# Side-chain requirements for a minibinder against a YozE SAM-like domain

A protein surface that mixes aromatic rings with acidic and hydroxyl-bearing side chains poses a chemical problem: a binder must cover the nonpolar groups without depriving the polar ones of partners. The target here, a YozE SAM-like domain-containing protein, presents such a surface to helices 1 and 3 of an 81-residue minibinder. All structures and binding effects are model predictions, and experiments might show otherwise.

Target sequence: MSNFYPSQFAAAYIQTLPSAKKPDDFNNRSDYWEYMKSRRQLFFNEYIEAIEFADSFGSSLDERDKER

Starting binder sequence: SSIPALVDKLRRILIPAKVQARQILPGGYADPLIEEAEAELLRILDAARPGDDPDDVRGRAHDVFARLFRAVIRRARRRRQ

The two are predicted to dock like this:
């Protein structure tokens, strides 16, 4: 059965976001760690937002499946 | 939340949407549906201005994707029957 999964959609969306900077791009370890902490929070927020955006695709499609 | 940022995000979302639509309905049969959805999305995004309500733009784009996936799933199931 063909279905749409919001979590798979969100995971694919996250892969379109910019790659991480490397440790060598920073003057010190503290700046790199703060960057990585902020980046993880950004990706988590983007992932949750993408799920919420796509969630009604799945719900609407599931209801229509019952009618067919 | 700003219009430019929202437009950029919606353009990025089109990438996985095309991939998933083709996975659901393979063999080139999704392509006309994807083309229609892409054209409509781009019309919405090109018309968006900084003073527009971001929720309205987001909602119109959401409906484009919902219609696309509804169509590809319905066709994929009919072809399997």
């Amino acid at each position: 059965m063909s279905n749409f999964y919001p979590s798979q959609f969100a995971a694919a969306y996250i892969q379109t976001l910019p790659s991480a900077k490397k440790p060598d791009d920073f003057n010190n370890r503290s700046d790199y760690w703060e960057y990585m902490k902020s980046r993880r929070q950004l990706f988590f927020n983007e992932y949750i937002e993408a799920i919420e955006f796509a969630d009604s695709f799945g719900s609407s499609l599931d209801e229509r499946d019952k009618e067919r | 939340s700003s219009i430019p940022a929202l437009v950029d995000k919606l353009r990025r979302i089109l990438i996985p949407a095309k991939v998933q639509a083709r996975q659901i309905l393979p063999g080139g049969y999704a392509d006309p549906l994807i083309e229609e959805a892409e054209a409509e999305l781009l019309r919405i995004l090109d018309a968006a201005r900084p003073g527009d309500d971001p929720d309205d733009v987001r909602g119109r784009a959401h409906d484009v994707f919902a219609r696309l996936f509804r169509a590809v799933i319905r066709r994929a199931r009919r072809r399997r029957q």

Substitutions always refer to the binder. Each variant is made from, and compared with, the reference, meaning the best design up to that point. The starting design is the initial reference.

## Helix 1 and the surface around target Tyr13

The p.Arg12Ile variant scores far below the reference. Binder Arg12 lies against target Tyr13 and hydrogen-bonds to the backbone of target Thr16, whereas the variant cannot be placed reliably on the target. Isoleucine is shorter and its side chain has no hydrogen-bond donor, which may account for the loss.

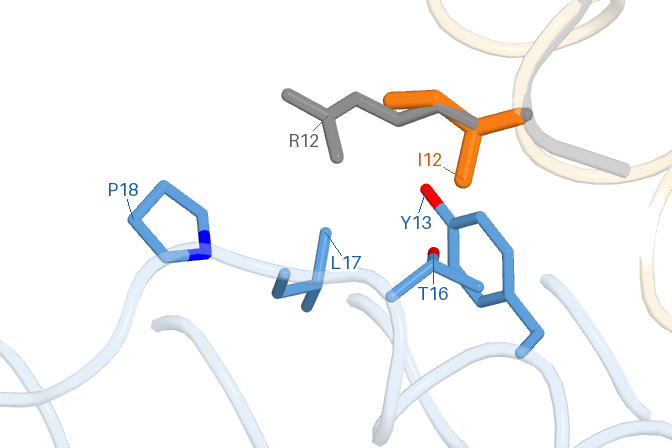
The p.Arg12Ile substitution overlaid on the reference pose, with the old side chain in gray, the new one in orange, and target Tyr13, Thr16, Leu17 and Pro18 in blue. Only one of the repeated predictions is pictured each time, with dashes for its possible hydrogen bonds; the description keeps to bonds found in a majority of the models.

Predicted binding is improved by p.Pro16Val. Valine meets the same target residues as proline: Phe9, Ala12 and Tyr13. Nearby, binder Arg12 gains packing against target Thr16, while binder Leu10 and Ile15 ease away from target Phe53 and Thr16, respectively. Valine supplies the backbone amide hydrogen that proline lacks, so it plausibly steadies helix 1 while remaining compact and nonpolar. This variant becomes the reference.

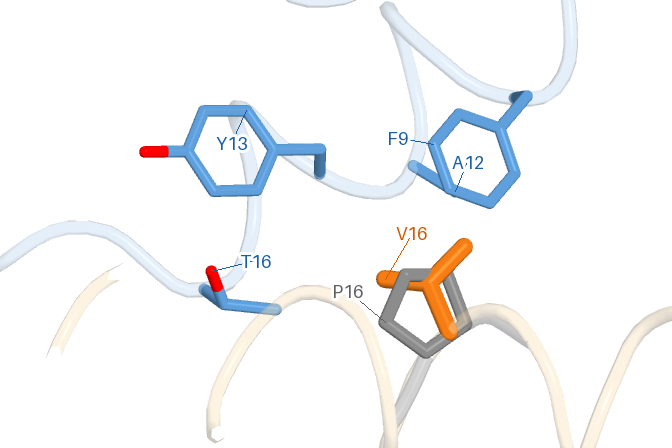
The p.Pro16Val substitution beside target Phe9, Ala12, Tyr13 and Thr16.

The p.Lys9His variant is a much poorer predicted binder. Binder Lys9 rests on target Tyr13 and forms salt bridges with target Glu46 and Glu49. Histidine keeps the tyrosine contact and adds a hydrogen bond to it, but the salt bridges disappear. A short, mostly neutral side chain appears ill suited to this acidic patch.

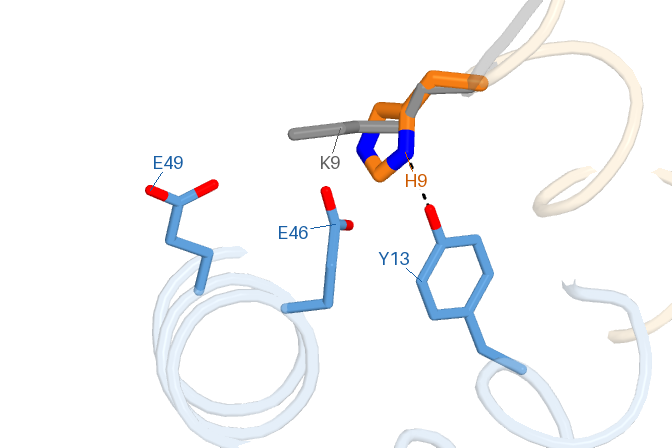
The p.Lys9His substitution with target Tyr13, Glu46 and Glu49.

The p.Val16Phe substitution is predicted to be severely damaging. Valine fits against target Phe9, Ala12 and Tyr13, but phenylalanine yields no dependable model of the complex. Since both proline and valine are accommodated, the ring is probably too large for the space.

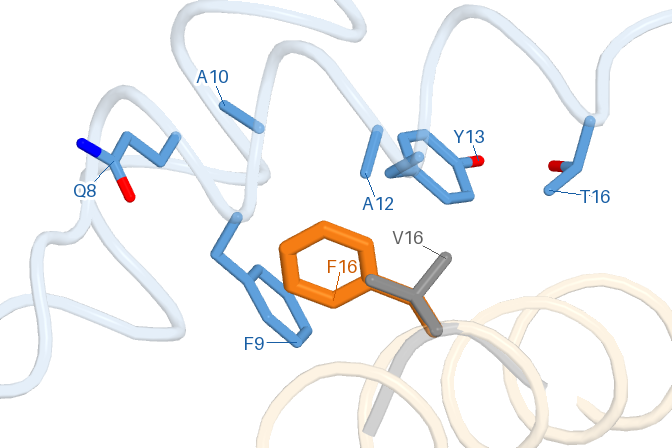
The p.Val16Phe substitution overlaid on the reference pose, near target Phe9, Ala12, Tyr13 and Thr16.

Together, p.Arg12Trp and p.Ile73Asn greatly reduce predicted binding. In the reference, binder Arg12 contacts target Tyr13, Thr16 and Leu17 and bonds to the Thr16 backbone, while binder Ile73, on helix 3, only grazes target Ser2 and Phe4. The variant's binding geometry is uncertain. Removal of the arginine is a likely contributor, given p.Arg12Ile, but the two effects cannot be separated.

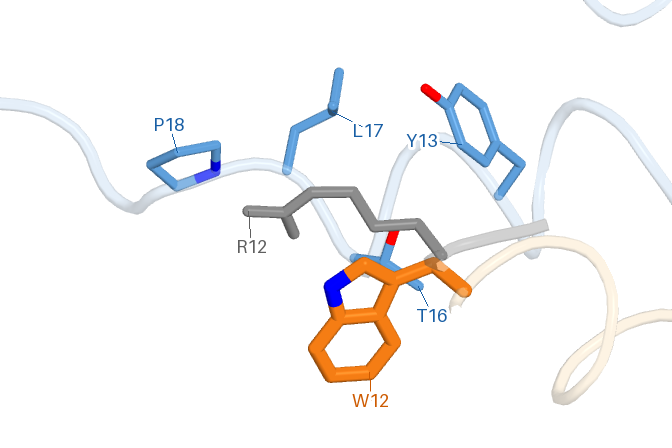
The p.Arg12Trp substitution with target Tyr13, Thr16, Leu17 and Pro18.

## Helix 3 and the surface around target Phe53 and Phe57

With p.His62Ile, the design scores far below the reference. Binder His62 sits against target Phe53 and Phe57 and hydrogen-bonds to target Ser56 and the Phe53 backbone. No trustworthy arrangement emerges with isoleucine. Its nonpolar, branched side chain presumably cannot replace a flat ring that both packs and makes hydrogen bonds.

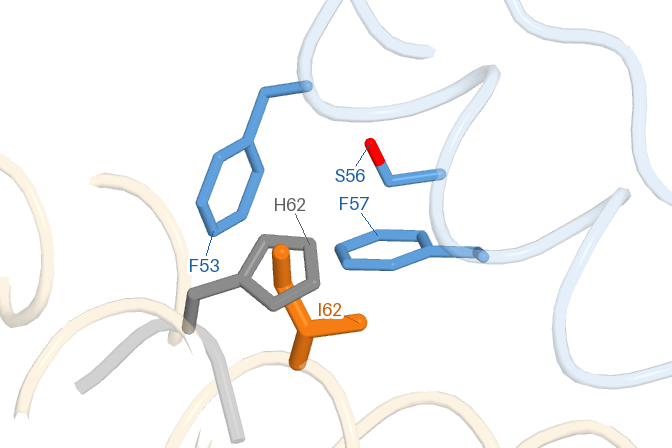
The p.His62Ile substitution beside target Phe53, Ser56 and Phe57.

The p.Ala66Ser substitution is predicted to be tolerated, with about the same outcome as the reference. Alanine contacts target Phe57, whereas serine only brushes it. The small hydroxyl-bearing side chain seems to add little and disturb little, and alanine is retained.

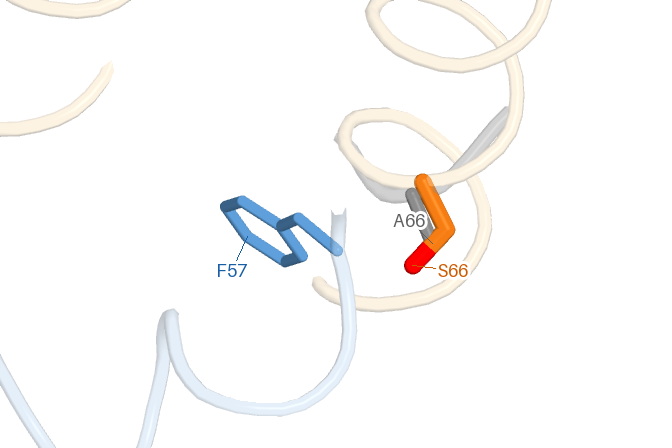
The p.Ala66Ser substitution next to target Phe57.

Predicted binding is reduced by p.Arg58Tyr. Both side chains lie against target Phe53, so the contacts do not explain the difference. One possibility is that the positive charge of arginine is useful near target Glu49.

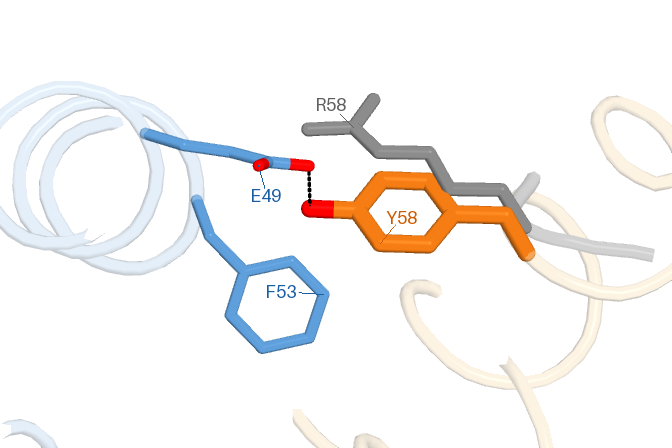
The p.Arg58Tyr substitution with target Glu49 and Phe53.

## The flanks of the interface on helices 1 and 3

The variant combining p.Leu10Trp and p.Arg70Glu is a far poorer predicted binder. In the reference, binder Leu10 makes marginal contact with target Phe53, and binder Arg70 meets target Leu61 close to the like charge of target Arg64. Although glutamate could in principle relieve that repulsion, the variant has no well-defined bound position. Crowding by tryptophan, loss of the arginine contact, or both could be responsible.

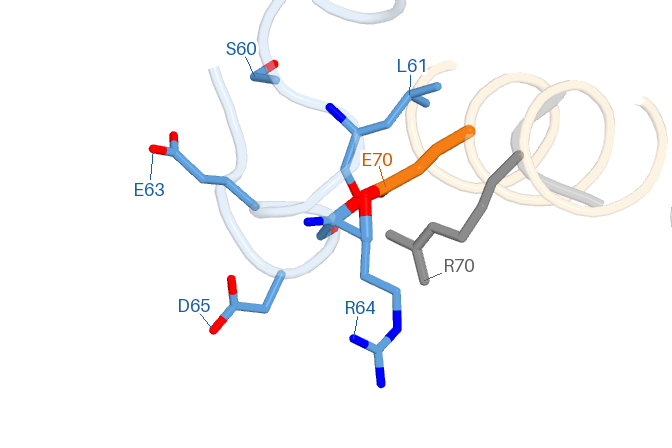
The p.Arg70Glu substitution near target Leu61, Glu63, Arg64 and Asp65.

The p.Arg12Tyr substitution is predicted to be strongly damaging. Tyrosine still contacts target Tyr13 and Thr16, but loses both the contact with target Leu17 and the hydrogen bond to the Thr16 backbone. Together with the isoleucine and tryptophan variants, this suggests that bulk cannot stand in for the reach and flexible hydrogen bonding of arginine.

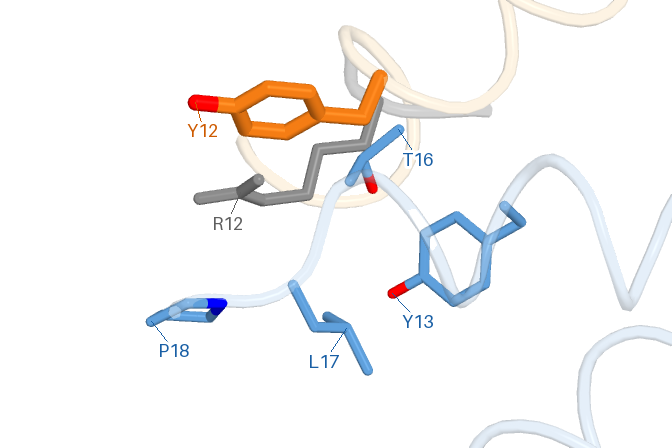
The p.Arg12Tyr substitution with target Tyr13, Thr16, Leu17 and Pro18.

## The middle and C-terminal end of helix 3

The pair p.Phe65Ile and p.Ala66Gln scores above the reference. Isoleucine preserves the contacts of phenylalanine with target Phe53 and Phe57. Glutamine keeps the contact of alanine with target Phe57 and adds hydrogen bonds to the side chain and backbone of target Ser56. Elsewhere, binder Leu10 regains target Phe53 and binder Phe69 reaches target Phe9, while binder Ile24 loses target Ser2. The added hydrogen bonds and adjusted packing may both help, but neither substitution is tested alone. Both are carried into the new reference.

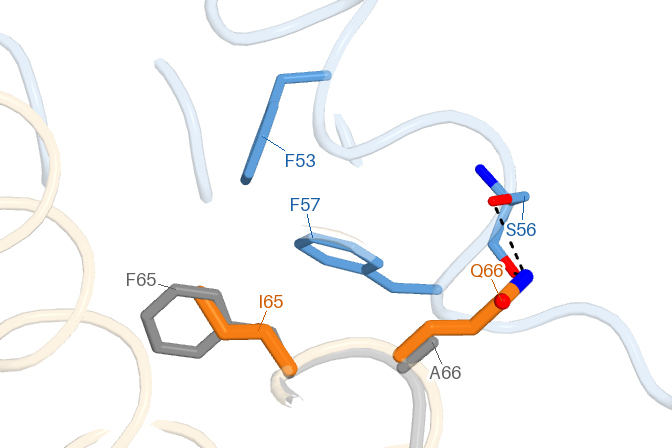
The p.Phe65Ile and p.Ala66Gln substitutions beside target Phe53, Ser56 and Phe57.

In this new background, p.His62Ile again sharply reduces predicted binding. The histidine it replaces still engages target Phe53, Ser56 and Phe57, and the variant again lacks a reliable docking geometry. Binder Gln66 apparently cannot compensate, even though it also bonds to target Ser56 in the reference.

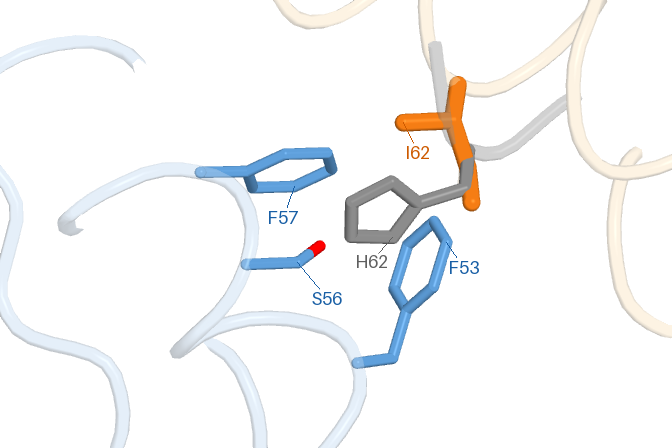
The p.His62Ile substitution with target Phe53, Ser56 and Phe57.

Predicted binding is essentially unchanged by p.Arg80Leu. A hydrogen bond from binder Arg80 to target Ser2 gives way to a glancing contact. That bond, at the target's N-terminal loop, is probably worth little, perhaps because water competes for it. The reference keeps arginine.

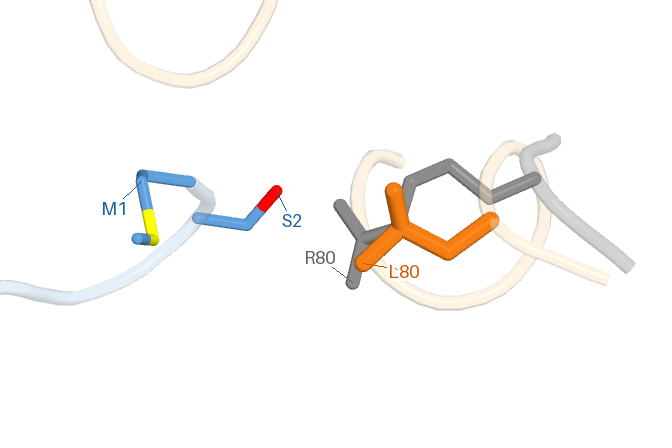
The p.Arg80Leu substitution near target Met1 and Ser2.

## Helix 1 between target Phe9 and Phe53

The p.Ile13Tyr substitution is predicted to be advantageous. Like isoleucine, the new binder tyrosine contacts target Phe9, Tyr13 and Phe53, and it also extends to target Ala50. In addition, binder Lys9 gains packing against target Glu49, and binder Ile24 against target Phe4. The larger ring seems to fill this aromatic-lined space more completely. This variant becomes the reference.

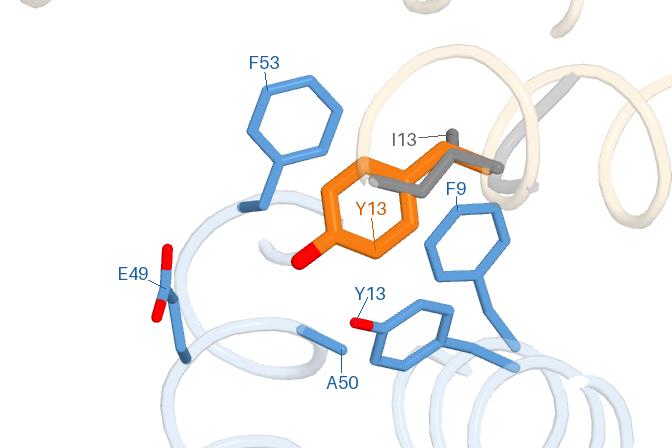
The p.Ile13Tyr substitution among target Phe9, Tyr13, Glu49, Ala50 and Phe53.

The p.Tyr13Leu variant is a poorer predicted binder. Leucine retains target Phe9, Tyr13 and Phe53 but falls short of target Ala50, and the packing of binder Lys9 against target Glu49 is lost. Leucine thus resembles the earlier isoleucine, supporting the inference that these aliphatic side chains underfill the site.

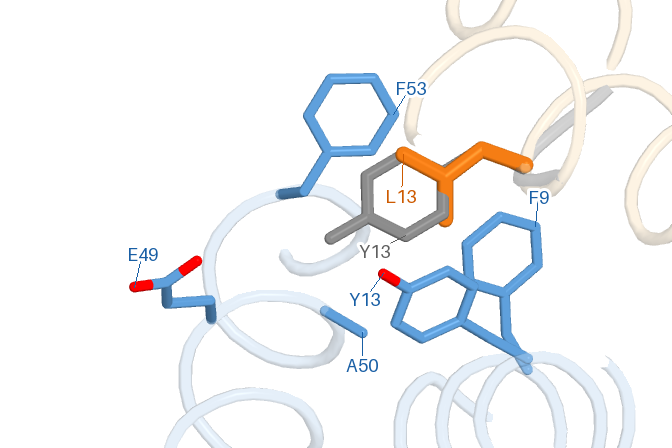
The p.Tyr13Leu substitution among target Phe9, Tyr13, Glu49, Ala50 and Phe53.

A variant carrying p.Tyr13Arg and p.Arg74Tyr scores far below the reference. Binder Tyr13 normally sits among target Phe9, Tyr13, Ala50 and Phe53, whereas binder Arg74, on helix 3, has no persistent partner on the target. The variant cannot be positioned with confidence. Introducing a charge into a largely nonpolar site is the more plausible cause, although neither substitution is isolated.

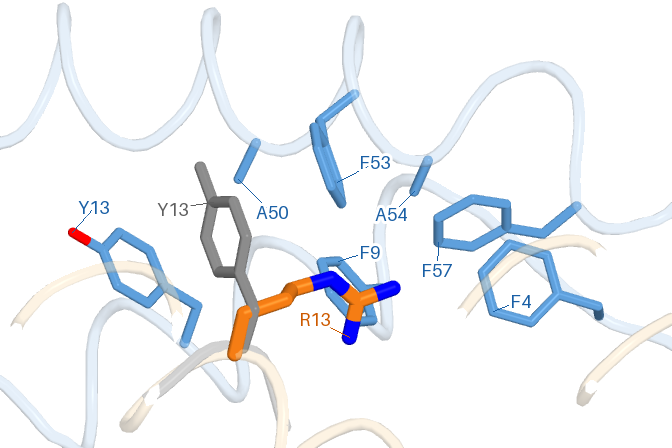
The p.Tyr13Arg substitution overlaid on the reference pose, near target Phe9, Tyr13, Ala50 and Phe53.

## The C-terminal end of helix 3

With p.Arg80Met, predicted binding is about unchanged. In the current reference, binder Arg80 only skims target Ser2. Methionine instead lies against target Met1, and binder Arg70 gains a hydrogen bond to the backbone of target Ser56. These contacts bring no evident net benefit, and the substitution is not carried forward.

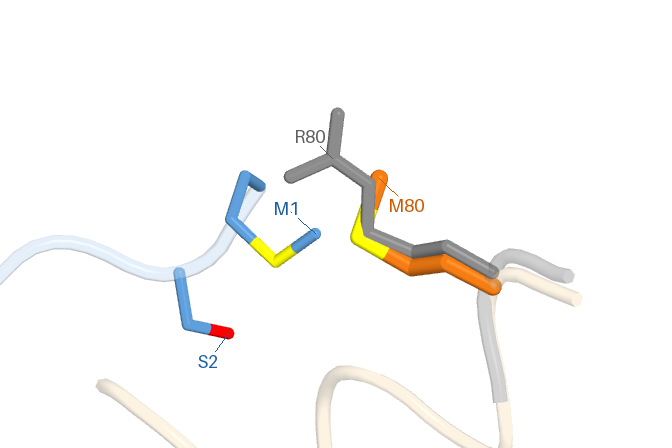
The p.Arg80Met substitution near target Met1 and Ser2.

The p.Arg74Leu variant scores about level with the reference. Neither arginine nor leucine contacts the target consistently from this position, which probably explains why removing the charge has so little effect. The reference stays as it is.

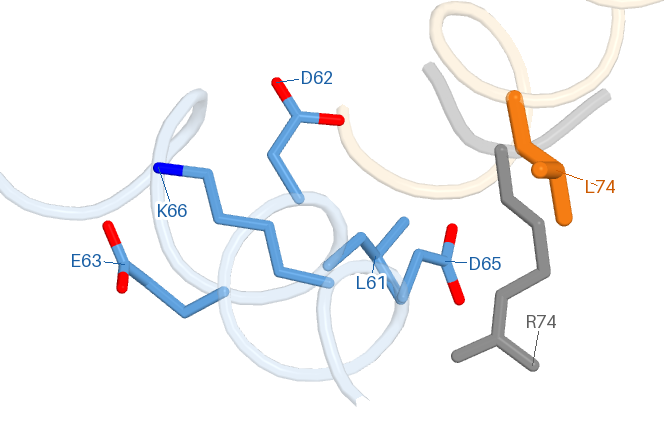
The p.Arg74Leu substitution with target Leu61, Asp62, Glu63, Asp65 and Lys66.

## The interface as a whole

The best design in the series carries p.Ile13Tyr, p.Pro16Val, p.Phe65Ile and p.Ala66Gln. It is a far better predicted binder than the starting design, and its interface is modelled with confidence.

Final binder sequence: SSIPALVDKLRRYLIVAKVQARQILPGGYADPLIEEAEAELLRILDAARPGDDPDDVRGRAHDVIQRLFRAVIRRARRRRQ

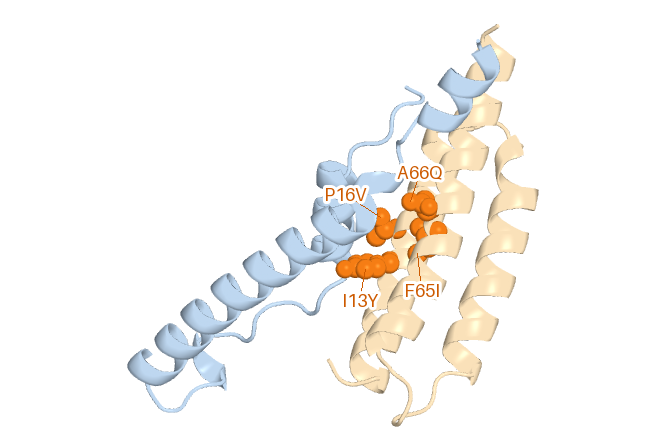
The whole final complex, with the target in pale blue, the binder in pale orange, and side chains that differ from the start as orange spheres.

On binder helix 1, the predictions favor side chains sized to the target's aromatic surface. Tyrosine at position 13 reaches target Ala50 and is preferred to isoleucine or leucine, while compact valine at position 16 is preferred to proline and especially to phenylalanine. Long, basic side chains are favored alongside them: lysine at position 9 pairs with target Glu46 and Glu49, and arginine at position 12 bonds to the backbone of target Thr16.

On binder helix 3, the predictions favor covering target Phe53 and Phe57 while hydrogen-bonding to target Ser56. Histidine at position 62 does both, as does the combination of isoleucine at 65 and glutamine at 66. Arginine is preferred to tyrosine at position 58, where it forms a salt bridge with target Glu49 in the final model. Binder Gln20, Ile24 and Phe69 extend the interface over target Phe4 and Phe9, although no variant tests them.

The changes to avoid, according to the predictions, are replacing binder Lys9, Arg12 or His62 with side chains that cannot make their polar contacts, placing a bulky ring at position 16 and, less certainly, putting a charge at position 13. Single substitutions at binder positions 74 and 80 make little difference, suggesting that predicted affinity rests mainly on a close fit to the target's aromatic rings and on the polar contacts that border them.